The target is a Suppressor of fused-like domain-containing protein from Leifsonia.

Target sequence: MLDALDEHFRKHLGRLAGARRFSGGAEGVEVDFDLLSFEPGDAGFAPVVTRGLSAHLLAMGSARTARVELLMLVPEALSELAESRICDIALDVVRSHRAPGRSHVLDQRGQVFPDSAMNALMSVAPVYQGSDFFILDTADERILFPWLMPITGAEAEYVQRNGSDAFETILEASTIDMRDPFRESLC

Starting binder sequence: MSPRVTVERYRDEDGNLVEYRRYSRDDDDDDDDYVVIYTNRNGNVIAYWGFNGDDDDERFRRRRRRAR

This is the structural model for those sequences.
């Protein structure tokens, strides 16, 4: 239900800064959702989300289905680029009928942001948005909110070779802010 | 069918703060989602998510172990 979704965003992401609607077709499937941007939080990162992608019941992993809305967190100057990136990913999600599962790496075929070493995004629980944000669970449906966390090409290769559990161990030992698109690579 | 969230908070053997959240509906455990928020001694915060119907999240099970 869109009212519950809007309340979830207001409660956890703060003040809406902009909204843009996308409508289009993808291989015989009509795709219709909004892209929302919010004012940056105290740490200076602006949330950007899909609104309406959760109308699709999608495969996730090998064994389940899920409804999702996607999240990116970016410096405010990069909000328009983040809207473009998340829109393209949402279209790929609808086209493939698969939502990104835990620790799934989405190859971005180059730089995610200008002058940044981030070349991929990783689907993770949105730890910086508070513990209540990741799941909206109502009487009618459950919606997950994967954060598309920027990672470097080296980190993406590390995950592919060693698995996400190994990378999570590196994250636990680190003091680096994983939202920062200009952070150093951990691998 | 009423959704329910259960929250546990504890300190593990290494001194990390752990918050475990389990999202359930009725008594059917096969469709529960969960999130574990892990804060280490350096203040770094990471979250793990899992689905109870998929029994391969060994890292999550190890982190639920409570201090004595």
């Amino acid at each position: 239900m869109l009212d519950a979704l809007d309340e979830h965003f207001r409660k956890h992401l703060g003040r809406l800064a902009g909204a843009r609607r996308f409508s289009g077709g993808a291989e015989g499937v009509e795709v219709d959702f909004d892209l929302l941007s919010f004012e940056p939080g105290d740490a200076g990162f602006a949330p950007v989300v899909t609104r309406g992608l959760s109308a699709h019941l999608l495969a996730m992993g090998s064994a389940r289905t899920a409804r999702v809305e996607l999240l990116m967190l970016v410096p405010e100057a990069l909000s328009e680029l983040a809207e473009s990136r998340i829109c393209d990913i949402a279209l790929d999600v609808v086209r493939s009928h698969r939502a990104p599962g835990r620790s799934h790496v989405l190859d971005q075929r180059g730089q995610v942001f200008p002058d940044s070493a981030m070349n991929a995004l990783m689907s993770v629980a949105p730890v910086y948005q508070g513990s209540d944000f990741f799941i909206l669970d109502t009487a009618d449906e459950r919606i997950l909110f994967p954060w598309l966390m920027p990672i470097t090409g080296a980190e993406a290769e590390y995950v592919q070779r060693n698995g996400s559990d190994a990378f999570e161990t590196i994250l636990e030992a680190s003091t680096i802010d994983m939202r920062d698109p200009f952070r150093e690579s951990l691998c | 069918m009423s959704p329910r969230v259960t929250v546990e908070r504890y300190r593990d053997e290494d001194g990390n703060l752990v918050e475990y959240r389990r999202y359930s509906r009725d008594d059917d455990d096969d469709d529960d989602d969960y999130v574990v928020i892990y804060t280490n001694r350096n203040g770094n915060v990471i979250a793990y998510w899992g689905f109870n119907g998929d029994d391969d999240d060994e890292r999550f099970r190890r982190r639920r172990r409570r201090a004595r």

All structures and binding changes described here came from computational predictions of the interface, and none was measured.

## Variant 1: V45->S

V45->S was predicted to benefit binding relative to the starting design, and this variant became the current lead. On the binder's fourth strand, valine had rested against target V127, which the smaller, polar serine only grazed. Nearby, binder W49 traded contact with target V124 for L144. Serine made no new hydrogen bond to the target, so the contacts did not clearly explain the gain.

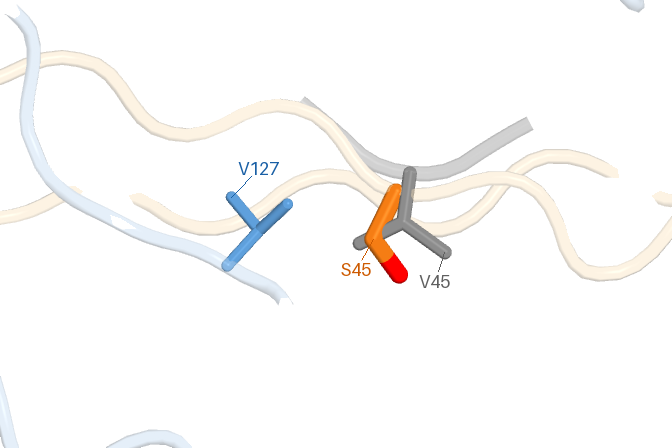
V45->S beside target V127, with the old side chain in gray, the new one in orange and target residues in blue. These views use one predicted model apiece and draw its polar contacts as dashes; the text follows the consensus of the predictions, so the two can differ.

## Variant 2: D33->I

D33->I gave a better predicted binder and was carried forward. Aspartate, on the binder's third strand, had formed salt bridges with target R64 and R142 and touched I135. Isoleucine gave up the charge pairing and settled against target R142 and L144, while binder D30 gained a backbone hydrogen bond to target R64. A branched hydrocarbon probably suited the leucine and the aliphatic stem of the arginine, and avoided the cost of stripping water from a carboxylate.

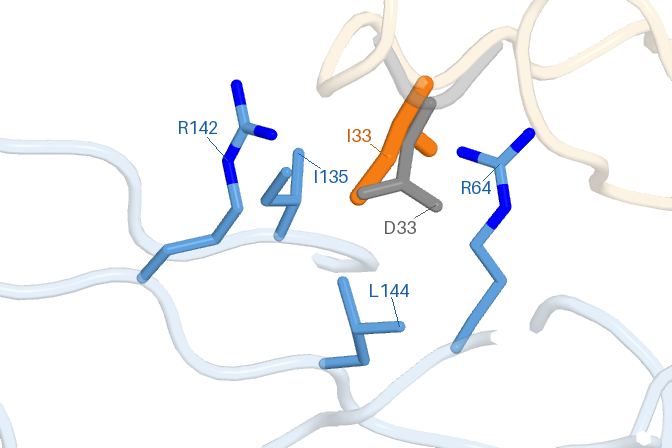
D33->I with target R64, I135, R142 and L144.

## Variant 3: I37->M

The complex with the I37->M variant was predicted to be about as tight as with the current lead, so the replacement was not kept. This third-strand side chain shifted its contact from target S131 to V127, and binder R21 lost its salt bridge with target D132. The flexible methionine seemed to exchange one modest contact for another.

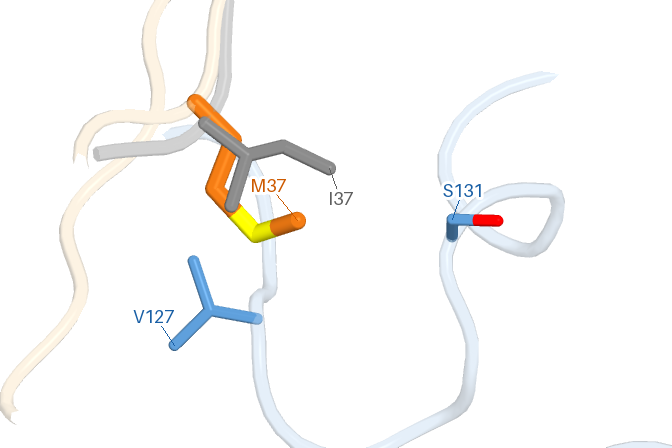
I37->M with target V127 and S131.

## Variant 4: R25->T

With R25->T, the binder was expected to bind the target less well, and the lead stood. From a binder loop, arginine had formed a salt bridge with target D137, hydrogen-bonded to the T138 backbone and lain against R142 despite their like charges. Threonine retained only a faint contact with R142, and binder P3 lost touch with target T138. The short, neutral side chain apparently gave up more than it recovered by removing the repulsion.

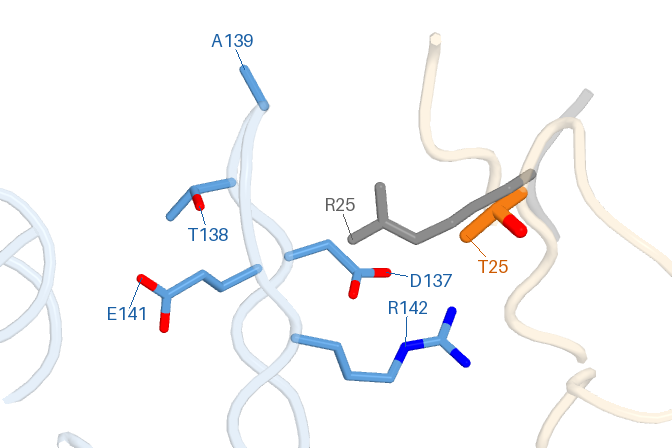
R25->T with target D137, T138, A139, E141 and R142.

## Variant 5: R25->Q

Variant R25->Q, modelled against the target, showed a loss in affinity and was set aside. Glutamine reached far enough to hydrogen-bond with target D137 and lie against R142. Like threonine, however, it lacked the salt bridge and the bond to the T138 backbone, and binder P3 again lost contact with that target residue. Together, the two variants suggested that this acidic target loop preferred arginine's positive charge and long reach to a neutral polar group.

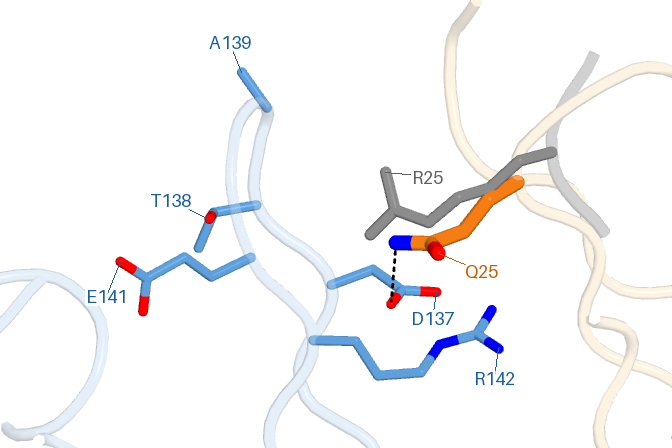
R25->Q with target D137, T138, A139, E141 and R142.

## Variant 6: Y34->M

Y34->M was likely neutral for predicted binding relative to the current lead, and was not adopted. The third-strand tyrosine had only brushed target R102, and methionine made no lasting contact with the target. There was apparently little to lose at this position.

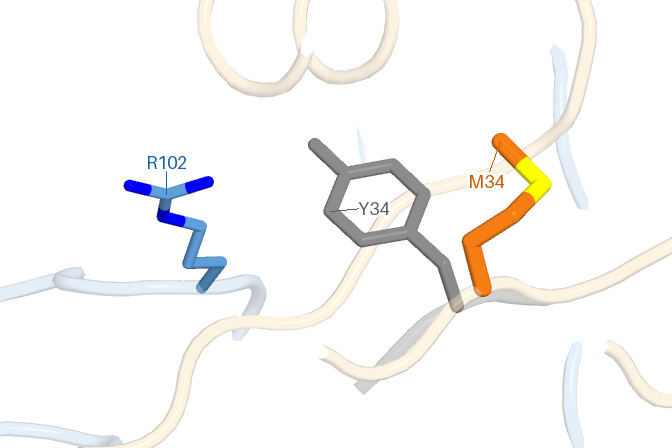
Y34->M near target R102.

## Variant 7: A47->L

A47->L produced a worse predicted binder and was dropped. Alanine, on the fourth strand, had sat against target A125 and shared a backbone-to-backbone hydrogen bond with it. Leucine touched both A125 and V127 but lost that bond. Binder N40, N42 and N44 also lost interactions with target S174 and T175. The extra bulk may have pushed the strand away from a surface that it needed to approach closely.

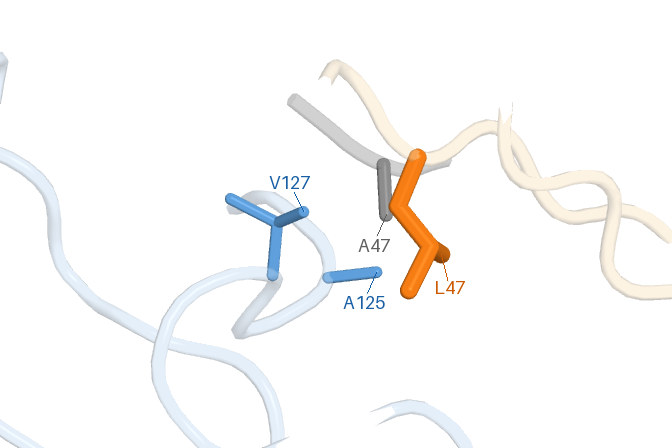
A47->L with target A125 and V127.

## Variant 8: E19->Q

In the model, the E19->Q variant bound about as tightly as the current lead, which stayed in place. Glutamate on the binder's second strand had hydrogen-bonded to target S131, whereas the similarly sized amide merely skimmed it. That bond probably added little, as is common when water can satisfy the same groups.

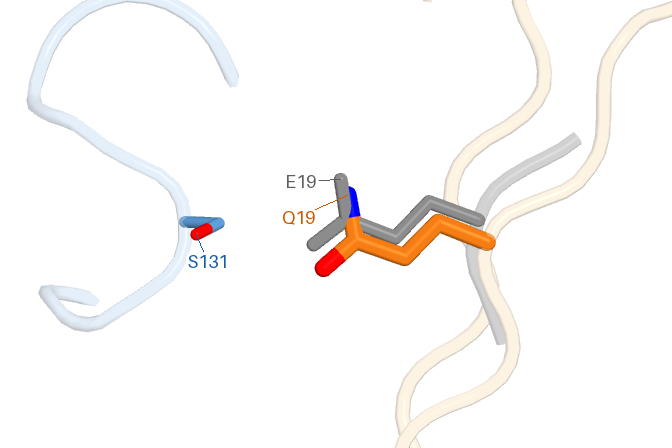
E19->Q beside target S131.

## Variant 9: N16->S

With N16->S, the binder was expected to bind about equally well, so asparagine stayed. This second-strand residue had only a marginal contact with target E172, which the shorter serine lost. Elsewhere, binder D56 paired with target R102 and binder R59 hydrogen-bonded to target T169, without a net predicted benefit.

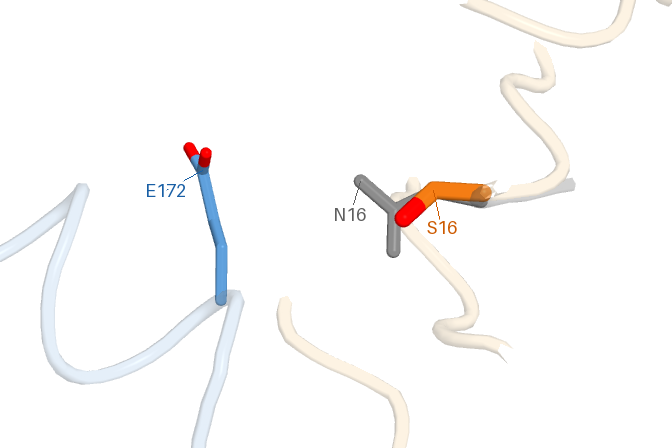
N16->S near target E172.

## Variant 10: R21->H

Variant R21->H showed essentially no change in computed affinity and was not kept. The second-strand arginine had lain against target S131 and formed a salt bridge with D132. Histidine, shorter and usually neutral, retained only slight contact with S131. New nonpolar contacts, from binder I37, I46 and A47 to target F134, V124 and V127 respectively, may have compensated, or the salt bridge may simply have mattered little.

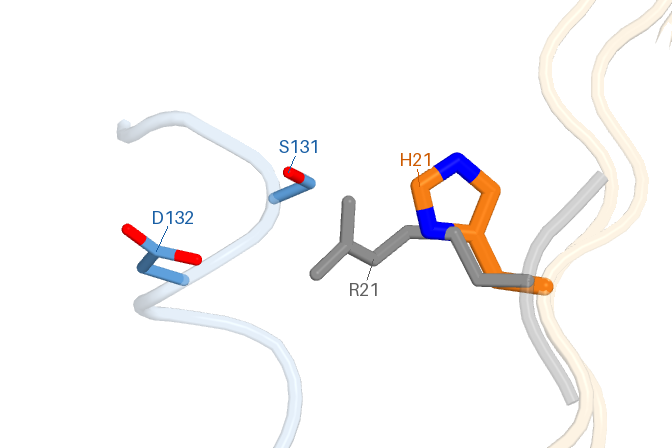
R21->H with target S131 and D132.

## Variant 11: W49->T

W49->T was predicted to be highly detrimental to binding relative to the current lead, and was rejected. The fourth-strand tryptophan had nestled among target M60, G101, R102, S123, V124, A125, F134 and P146, with a backbone hydrogen bond to R102. Threonine kept only glancing contacts with R102 and A125 and lost that bond. Binder I37 and A47 made new contact with target F134, but this was no substitute. The broad indole ring appeared to anchor the binder in a largely nonpolar pocket that threonine could not fill.

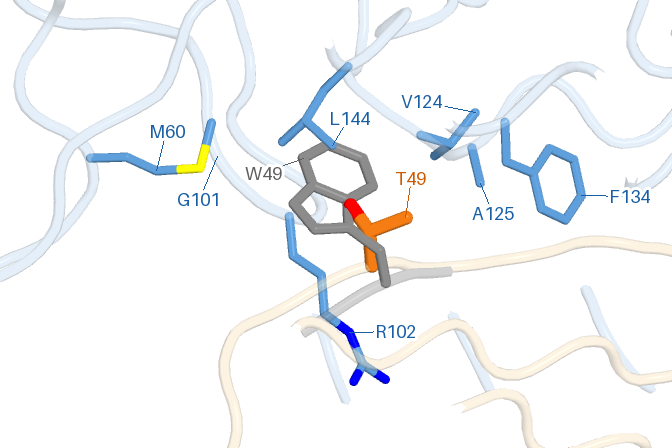
W49->T with target M60, G101, R102, V124, A125, F134 and L144.

## Variant 12: N52->S

N52->S brought no real change in predicted binding, and the lead was retained. This binder loop position had made a backbone hydrogen bond to target R64, which serine only just reached. Several contacts shifted elsewhere, including loss of the backbone bond between binder A47 and target A125. That bond alone was therefore unlikely to explain the A47->L result.

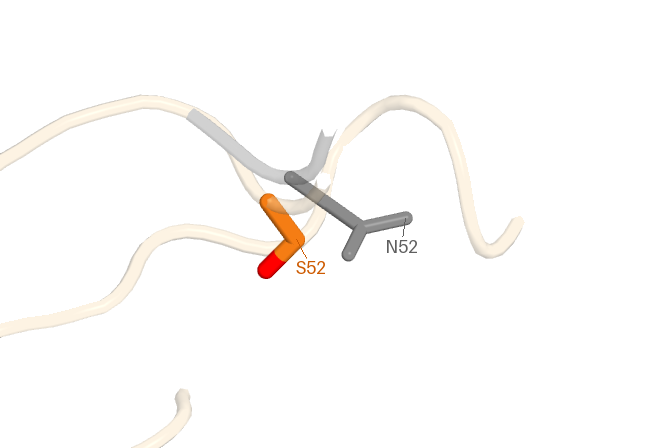
The N52->S site, with no target residue close enough to be drawn.

## Variant 13: Y48->F

The complex with the Y48->F variant was predicted to be tighter, making this variant the current lead. The fourth-strand tyrosine had lain against target R102 and E168 and hydrogen-bonded to the E168 backbone. Phenylalanine lost the bond, kept both side contacts and additionally reached target V124 and L171. Removing the hydroxyl probably let the ring settle against these nonpolar residues. The gain came even though binder N44 lost its hydrogen bonds to the backbone of target S174 and T175.

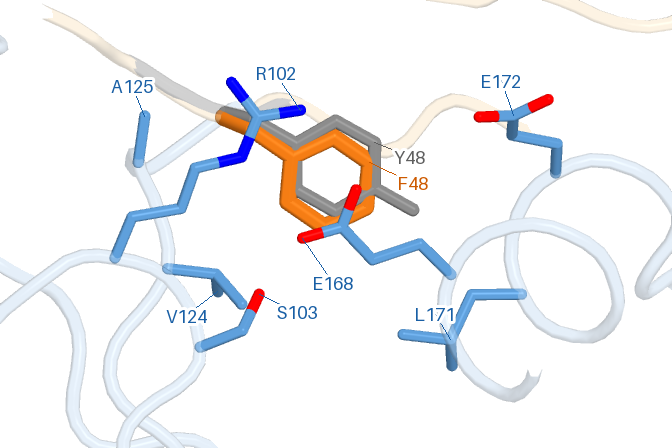
Y48->F with target R102, S103, V124, A125, E168, L171 and E172.

## Variant 14: E58->S

With E58->S, the binder was expected to bind about as well as the current lead, so the replacement was not carried forward. Glutamate in the binder's helix had formed a salt bridge with target R102, while serine made no persistent target contact. The attraction may have been roughly cancelled by the cost of ordering and desolvating the charged side chains.

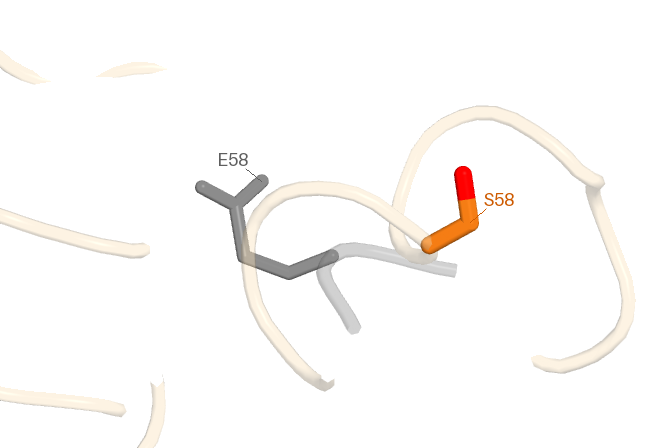
E58->S, with the old binder laid onto the new pose and no target residue close enough to be drawn.

## Variant 15: R62->S

Variant R62->S, modelled against the target, left affinity about the same and was not adopted. This helix arginine had only fleeting contact with target E172, and serine lost even that. Although the charges were complementary, they had not formed a salt bridge, which probably explained the tolerance.

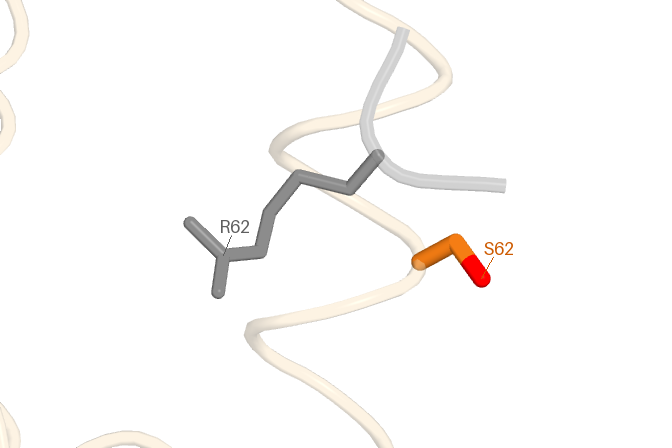
R62->S, with the old binder laid onto the new pose and no target residue close enough to be drawn.

## Variant 16: D54->T

D54->T was predicted to be neutral for binding relative to the current lead, and aspartate was retained. Its salt bridge from a binder loop to target R64 dwindled to a light touch with threonine, and binder D30 lost its backbone hydrogen bond to the same arginine. Polar pairing with target R64 again seemed dispensable.

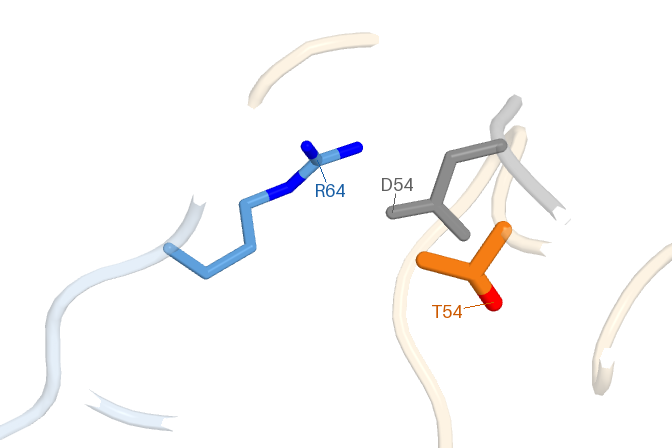
D54->T beside target R64.

## Variant 17: D30->Y

D30->Y made no appreciable difference to predicted binding and was not kept. This binder loop position gave up its backbone hydrogen bond to target R64 and placed an aromatic ring against target R142. Such rings can interact well with arginine, but binder R25 lost its own contact with that target residue, suggesting an even trade.

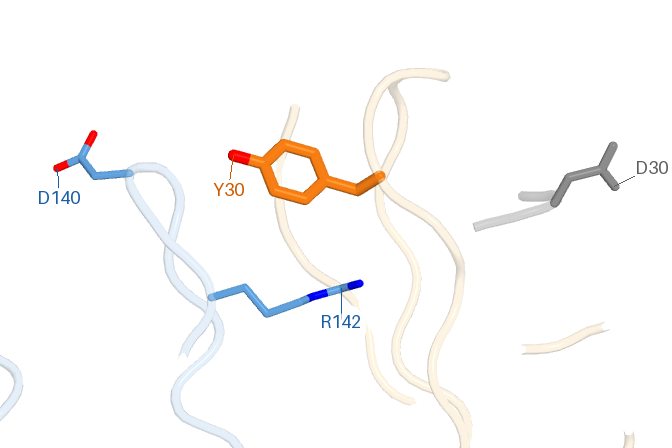
D30->Y with target D140 and R142, the old binder laid onto the new pose.

## The resulting design

The best design overall carried D33->I + V45->S + Y48->F. It was predicted to bind far better than the starting design, with a confidently modelled interface.

Final binder sequence: MSPRVTVERYRDEDGNLVEYRRYSRDDDDDDDIYVVIYTNRNGNSIAFWGFNGDDDDERFRRRRRRAR

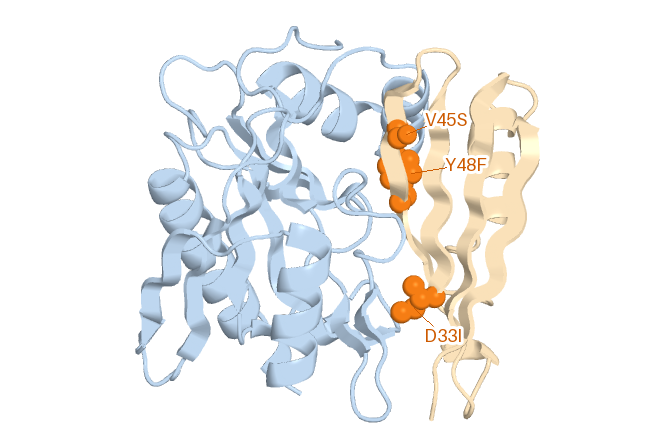
The whole final complex, with the target in pale blue, the binder in pale orange and side chains that differ from the start as orange spheres.

## What the target wants

The predictions favored a binder built around its fourth strand. Binder position 49 needed a large ring, tryptophan, in the pocket lined by target M60, G101, R102, V124, A125 and F134. At position 48, phenylalanine suited target V124 and L171 better than tyrosine did. Small side chains were preferred nearby: alanine at 47, close against target A125, and serine at 45, though the reason for the latter remained unclear.

Beyond that strand, the predictions favored hydrophobic isoleucine at binder position 33, against target I135, R142 and L144, and arginine at position 25, paired with target D137 and the neighboring backbone. Other polar interactions, from binder E19, R21, D30, N52, D54 and E58, could each be given up with little predicted effect. The replacements to avoid were those that shrank binder W49, added bulk at A47 or removed the charge and reach of R25.